Mutating a nanobody against an RND transporter from Hydrogenophaga

The most distinctive residue at this site was a proline, the first of an adjacent pair set between two methionines in a loop. Glutamates lay earlier in the same loop and lysines on nearby strands, so the surface mixed nonpolar patches with charges of both signs. The target was an RND transporter from Hydrogenophaga, possibly just one domain of it, and the binder was a 120-residue nanobody. All structures and outcomes here were computed by a model, and none was measured.

Target sequence: MHQPSSRTLQRLAARLATTVLIGSATIAHSQTAPPAPASPAASPAASLPLVAAEVRKVDLRAGKITLKHGEIPNLEMPPMTMVFVVEDAALLDQLKPGDRVKFTADKRLGSYKVLTLQRDE

Starting nanobody: QVQLQESGGGLVQAGGSLRLSCAASGRISSRSARAWFRQTPGKEREFVAAILARDNDTLYADSVKGRLTISRGNAKNTVSLQMNVLKPDDTAVYYCAAFVFYGGGRSKYWGQGTQVTVSS

This is the structural model for those sequences.
Amino acid sequence: MHQPSSRTLQRLAARLATTVLIGSATIAHSQTAPPAPASPAASPAASLPLVAAEVRKVDLRAGKITLKHGEIPNLEMPPMTMVFVVEDAALLDQLKPGDRVKFTADKRLGSYKVLTLQRDE
Amino acid sequence: QVQLQESGGGLVQAGGSLRLSCAASGRISSRSARAWFRQTPGKEREFVAAILARDNDTLYADSVKGRLTISRGNAKNTVSLQMNVLKPDDTAVYYCAAFVFYGGGRSKYWGQGTQVTVSS
């Protein structure tokens, strides 16, 4: 037996391993896994509304920021405190808890991302 | 006019459960986000949970993840908050809210609140 069965088992095992990785990603369920295909208000970052927020935590290593923010109209999102992904680490430089900022955000590839951020001061 | 009314609050022992419900009277847009906030005396109102209109994404405060669940009810214009493994720190007045977003603005609606008391 065994060439076809070995390949089949190897492919099934690889898919099961992928499934386990997907299952592990569900532990971060504060971020939705499915991409948001229908955000028709999602525009280029320069045209999105600026939202006021207070910085609650900065995680430079993970590229994340926790913001207590006002409504985000393009996401139809109420005020809350939540974690955003920041792909451009330069945006996080010199920020500290308690800072007031204005930012734009959008949902990309299943996660909420800061696109632009500037200090209010 | 939209009016929101909470129900289901009360006194419960630590570790217990409650289910809050929020009914909306009047017309509410299917594009509304629905949320729960809570407030203890002397503190500002804090976010608990939301369900977003467009994709029904649910978002939770870190302090309640895994214990509280927001959902839409069977009746149109209702939302519920299932509260499990309650702790004394969950004691608060719970408010439901609706946020309706337009291209030129937004409307916010608040309920009157329902008391949840968790005794040790």

Residues are numbered sequentially along each chain, without an antibody numbering scheme. Each design carried one mutation and was compared with the reference, meaning the best design up to that point, which was initially the starting nanobody.

F101L, in CDR3, was predicted to be strongly deleterious. The binder's Phe101 had rested against the target's Glu71, Glu76 and Met77, whereas with leucine the model could not place the nanobody with confidence. Leucine is hydrophobic too, but it is smaller and has no flat face, so the breadth of the ring was probably what let it span this stretch of loop.

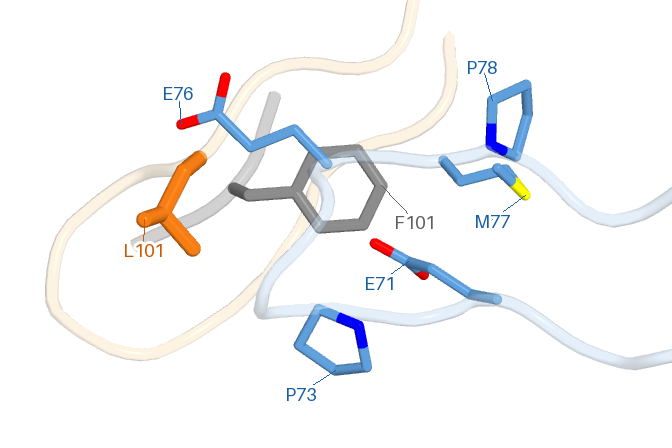
F101L near the target's Glu71, Pro73, Glu76, Met77 and Pro78, with the old side chain in gray, the new one in orange and target residues in blue. Only one of the repeated predictions is pictured each time, with dashes for its possible hydrogen bonds; the text follows the consensus of the predictions, so the two can differ.

D55L, in CDR2, came out behind in the prediction. The binder's Asp55 had formed a salt bridge with the target's Lys107, and leucine only grazed that lysine. The design apparently gave up a charge pair and got almost no packing in exchange.

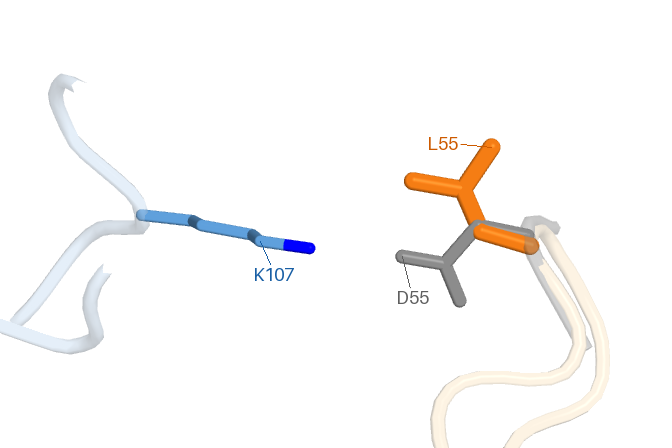
D55L beside the target's Lys107.

R54I, also in CDR2, was expected to hurt badly. The binder's Arg54 had made only glancing contact with the target's Glu76, yet the isoleucine design had no reliable pose. So faint a contact did not explain the result, although losing a positive charge near an acidic loop may have contributed.

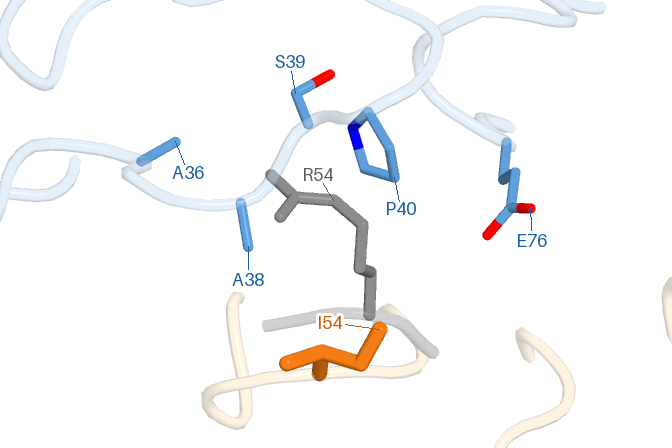
R54I laid onto the earlier design's pose, with the target's Glu76, Ala36, Ala38, Ser39 and Pro40.

D55W was predicted to be neutral, and the reference stayed as it was. The salt bridge to the target's Lys107 disappeared again, but tryptophan lay against both that lysine and the target's Leu75. Taken with D55L, this suggested that position 55 could contribute through either charge or packing, provided the side chain really engaged the target. An indole ring can reach surfaces that leucine cannot.

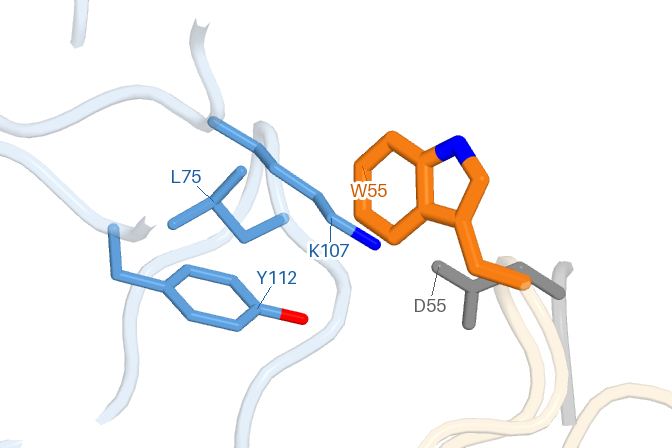
D55W with the target's Leu75, Lys107 and Tyr112.

F99I, in CDR3, was far inferior by the score. The binder's Phe99 had sat against the target's Pro78 and Pro79, and isoleucine left the model without a convincing complex. Aromatic faces stack well on proline rings, and a shorter, branched side chain was probably a poor substitute despite its hydrophobicity.

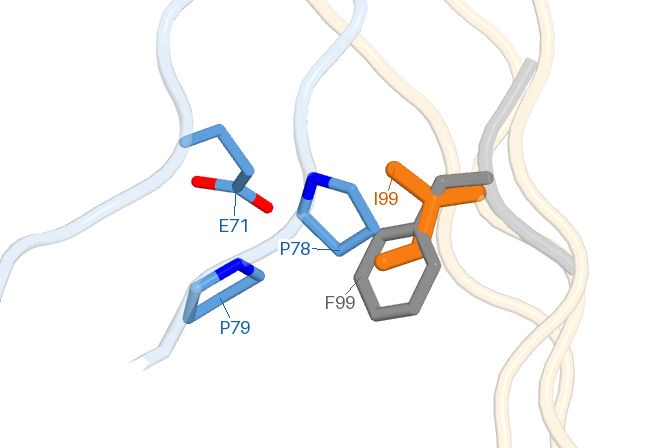
F99I laid onto the earlier design's pose, next to the target's Glu71, Pro78 and Pro79.

F99Y was predicted to be beneficial, and this design became the reference. Tyrosine kept the contacts with the target's Pro78 and Pro79 and also packed against its Glu71. The likely advantage was that it preserved the ring that isoleucine lacked while adding a polar tip suited to an acidic neighbor, though no hydrogen bond from the hydroxyl was seen.

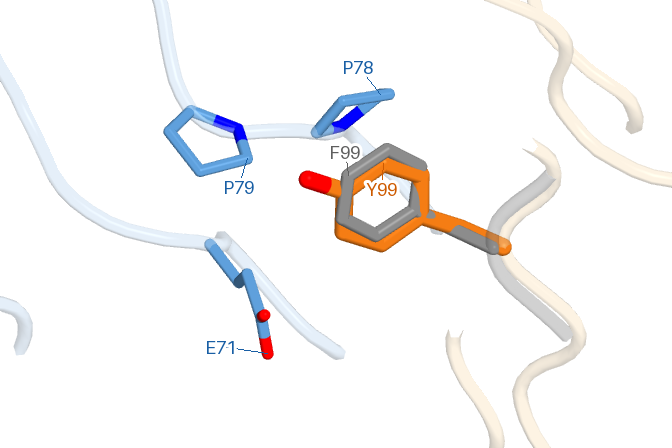
F99Y with the target's Glu71, Pro78 and Pro79, the old binder laid onto the new pose.

With Tyr99 now in place, G105S in CDR3 came out far behind in the prediction. Neither glycine nor serine made a lasting contact with the target, and the one gain, a salt bridge from the binder's Arg31 to the target's Glu76, did not account for a decline. Glycine can adopt backbone angles that other residues find costly, so CDR3 may have needed that freedom here.

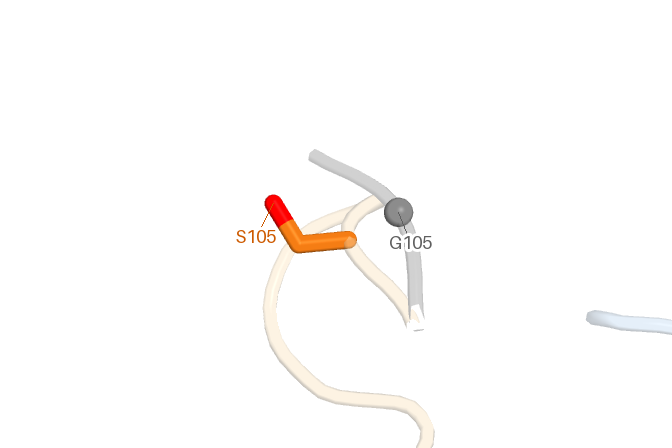
G105S, the old binder laid onto the new pose, with no target residue close enough to be drawn.

For R106Y, one position further along CDR3, the prediction was strongly deleterious. The binder's Arg106 had both packed against the target's Glu71 and formed a salt bridge with it. Tyrosine still packed there and made a hydrogen bond, but the charge pair was gone, and the binder's Phe101 lost its own contact with Glu71. A neutral hydrogen bond seemed unable to replace arginine at this glutamate.

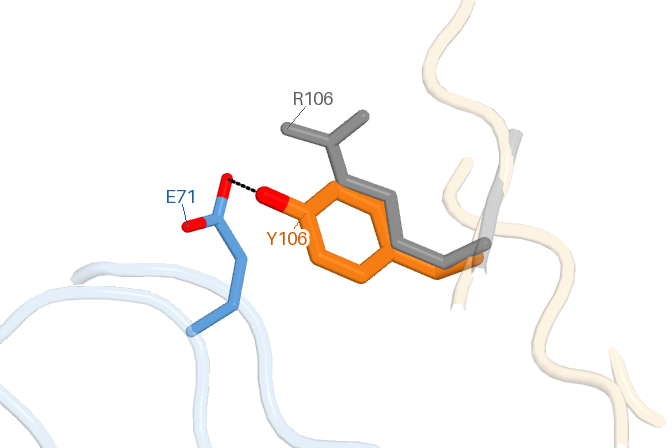
R106Y beside the target's Glu71, the old binder laid onto the new pose.

S107H, again in CDR3, was expected to hurt considerably. Position 107 of the binder had no stable contact with the target before or after the mutation, but the binder's Phe101 came away from the target's Glu71 and Pro73. The effect therefore looked indirect, with the bulkier histidine perhaps altering how CDR3 presented that ring.

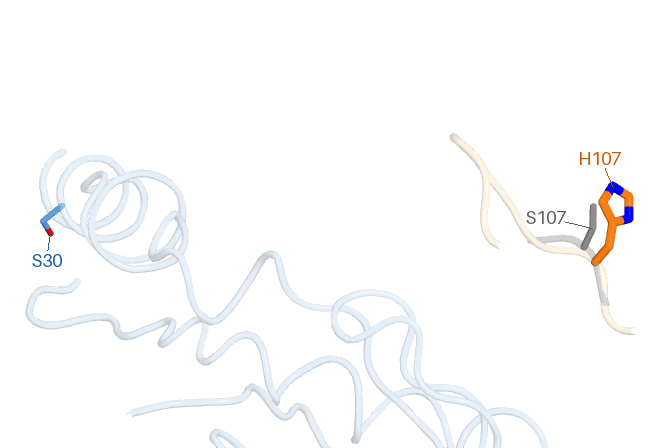
S107H with the target's Ser30.

L59W, in CDR2, was much inferior by the score. The binder's Leu59 had nestled against the target's Met77, Met80 and Met82, while tryptophan held no consistent contact. The nanobody shifted, and its Ala33 lost touch with the target's Pro78. Flexible methionines mold well around a medium-sized aliphatic side chain, and the rigid indole was probably too large for the same space.

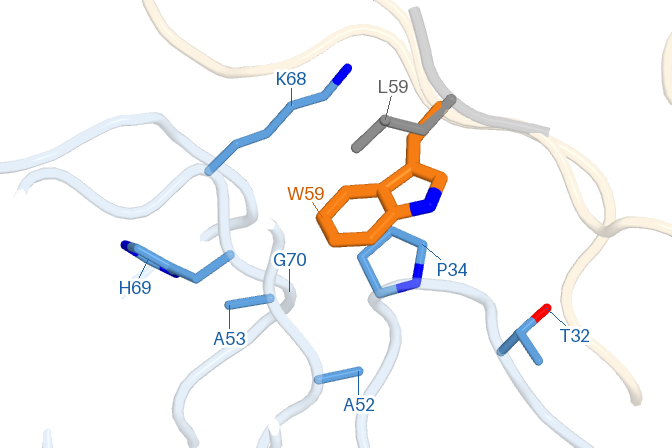
L59W, the old binder laid onto the new pose, with target residues including Lys68, His69 and Gly70.

A53K, in CDR2, fell well behind the reference in the prediction. The binder's Ala53 had only brushed the target's Glu76. Lysine packed against that glutamate without forming a salt bridge, and the binder's Phe101 lost contact with the target's Met77. A nearby opposite charge was evidently not enough, and the long side chain may have crowded the loop.

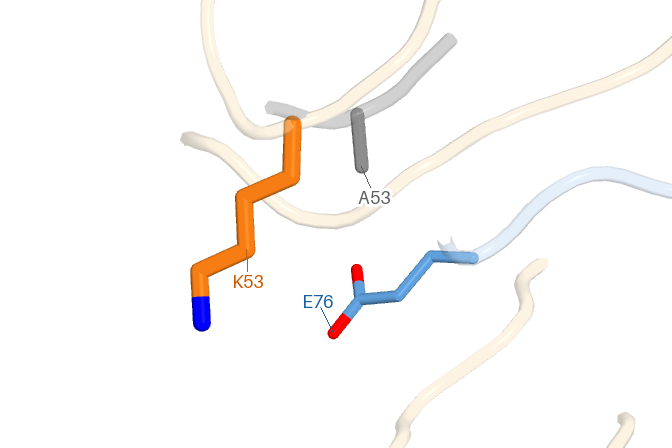
A53K next to the target's Glu76.

A50L, at the start of CDR2, was predicted to be highly deleterious. The binder's Ala50 had been just within reach of the target's Pro78 and Met80, and with leucine no dependable pose emerged. What looked like a gap to fill was plausibly only large enough for a methyl group.

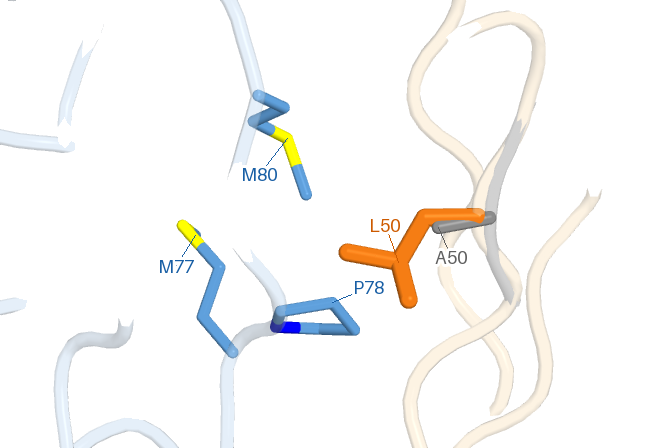
A50L laid onto the earlier design's pose, with the target's Met77, Pro78 and Met80.

A33T, in CDR1, came out ahead in the prediction and was carried forward with F99Y as the new reference. The binder's Ala33 had packed against the target's Pro78, and threonine kept that contact while adding a hydrogen bond to the backbone of the target's Glu76. The pose adjusted, bringing the binder's Ala50, Ala53 and Arg54 against the target's Pro78, Glu76 and Leu75 respectively, while the binder's Phe101 let go of Met77. Threonine offers both a methyl and a hydroxyl, which seemed to suit a spot where a proline ring lay beside exposed backbone.

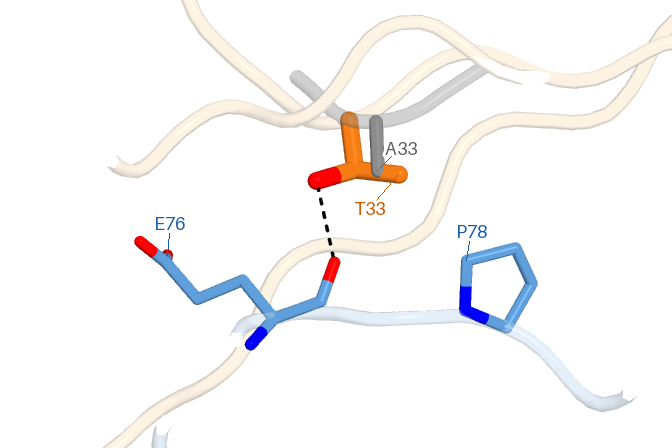
A33T with the target's Glu76 and Pro78.

On that background, L52W in CDR2 was expected to hurt a great deal. The binder's Leu52 had lain against the target's Met77, whereas tryptophan met the target's Lys68, His69, Pro79 and Met80 in a displaced pose. The binder's Ala50 and Ala53 lost their packing on Pro78 and Glu76, and its Arg54 lost a hydrogen bond to the backbone of the target's Asn74. The larger ring apparently found new partners only at the expense of the fit along CDR2.

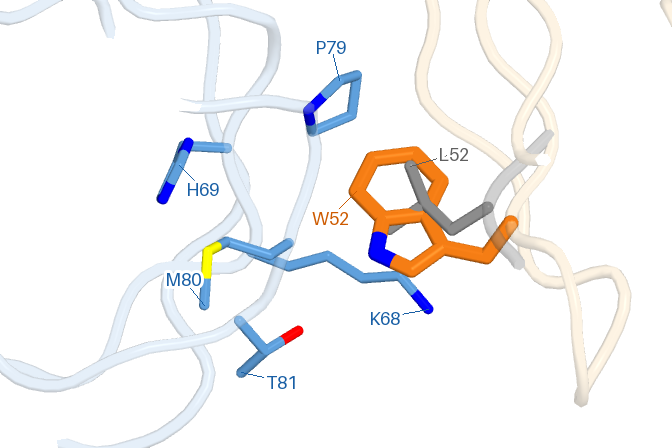
L52W, the old binder laid onto the new pose, with the target's Lys68, His69, Pro79, Met80 and Thr81.

T33S was markedly inferior by the score. The binder's Thr33 had hydrogen bonded to the backbone of the target's Glu76 and packed on Pro78, but serine maintained neither interaction and the nanobody moved. Since serine retains a hydroxyl, threonine's methyl probably mattered, by supplying nonpolar contact and holding the hydroxyl in position. Alanine had also managed the proline contact, which fitted that reading.

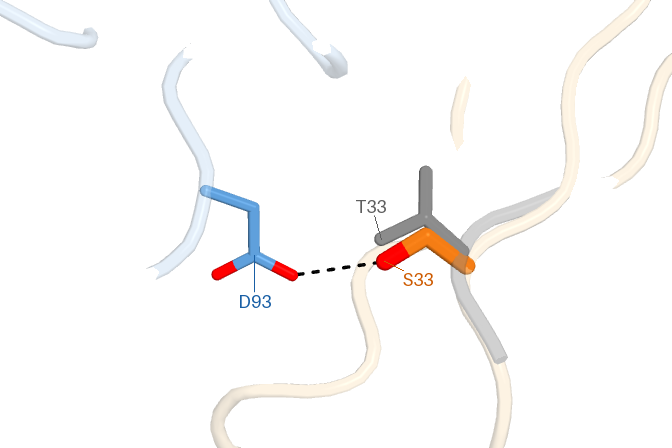
T33S, the old binder laid onto the new pose, with the target's Asp93.

The best design overall was A33T+F99Y, which was far superior to the starting nanobody by the score and had a confidently predicted interface.

Final nanobody: QVQLQESGGGLVQAGGSLRLSCAASGRISSRSTRAWFRQTPGKEREFVAAILARDNDTLYADSVKGRLTISRGNAKNTVSLQMNVLKPDDTAVYYCAAYVFYGGGRSKYWGQGTQVTVSS

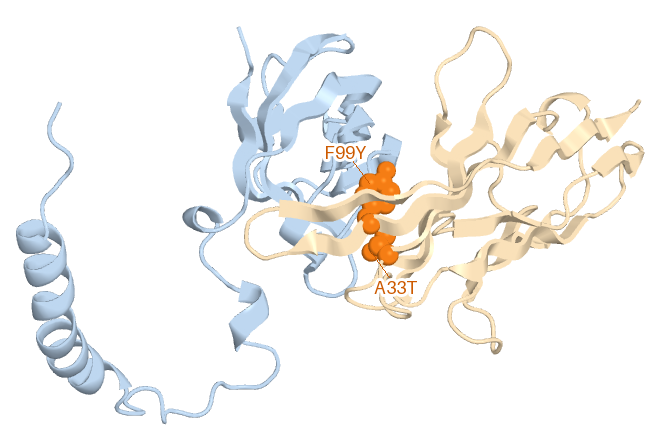
The whole final complex, with the target in pale blue, the binder in pale orange and the side chains that differ from the start as orange spheres.

For this target, the predictions favored a close fit along the stretch from Glu71 to Met80. On the binder, that meant an aromatic ring at 99, preferably tyrosine, against the proline pair, and phenylalanine at 101 against Glu71, Pro73 and Glu76. Threonine was preferred at 33, where it reached both Pro78 and the Glu76 backbone. Leucines at 52 and 59 suited the target's methionines, and the framework's Phe47, which was never mutated, also covered Met80.

Around that core, the predictions favored arginine at binder position 106 for the target's Glu71, and arginine at 54, which in the final model touched Asn74, Leu75 and Glu76 and formed a salt bridge with Asp106. The target's Lys107 paired with the binder's Asp55 and the untested Asp57, which also hydrogen bonded to the target's Tyr112. Tryptophan did about as well as aspartate at 55, but leucine did not. The changes to avoid, by these predictions, were aliphatic replacements for the CDR3 rings, loss of either of those arginines, serine at 33, tryptophan at 52 or 59, and extra bulk at Ala50, Ala53, Gly105 or Ser107, even though the last two made no lasting contact with the target.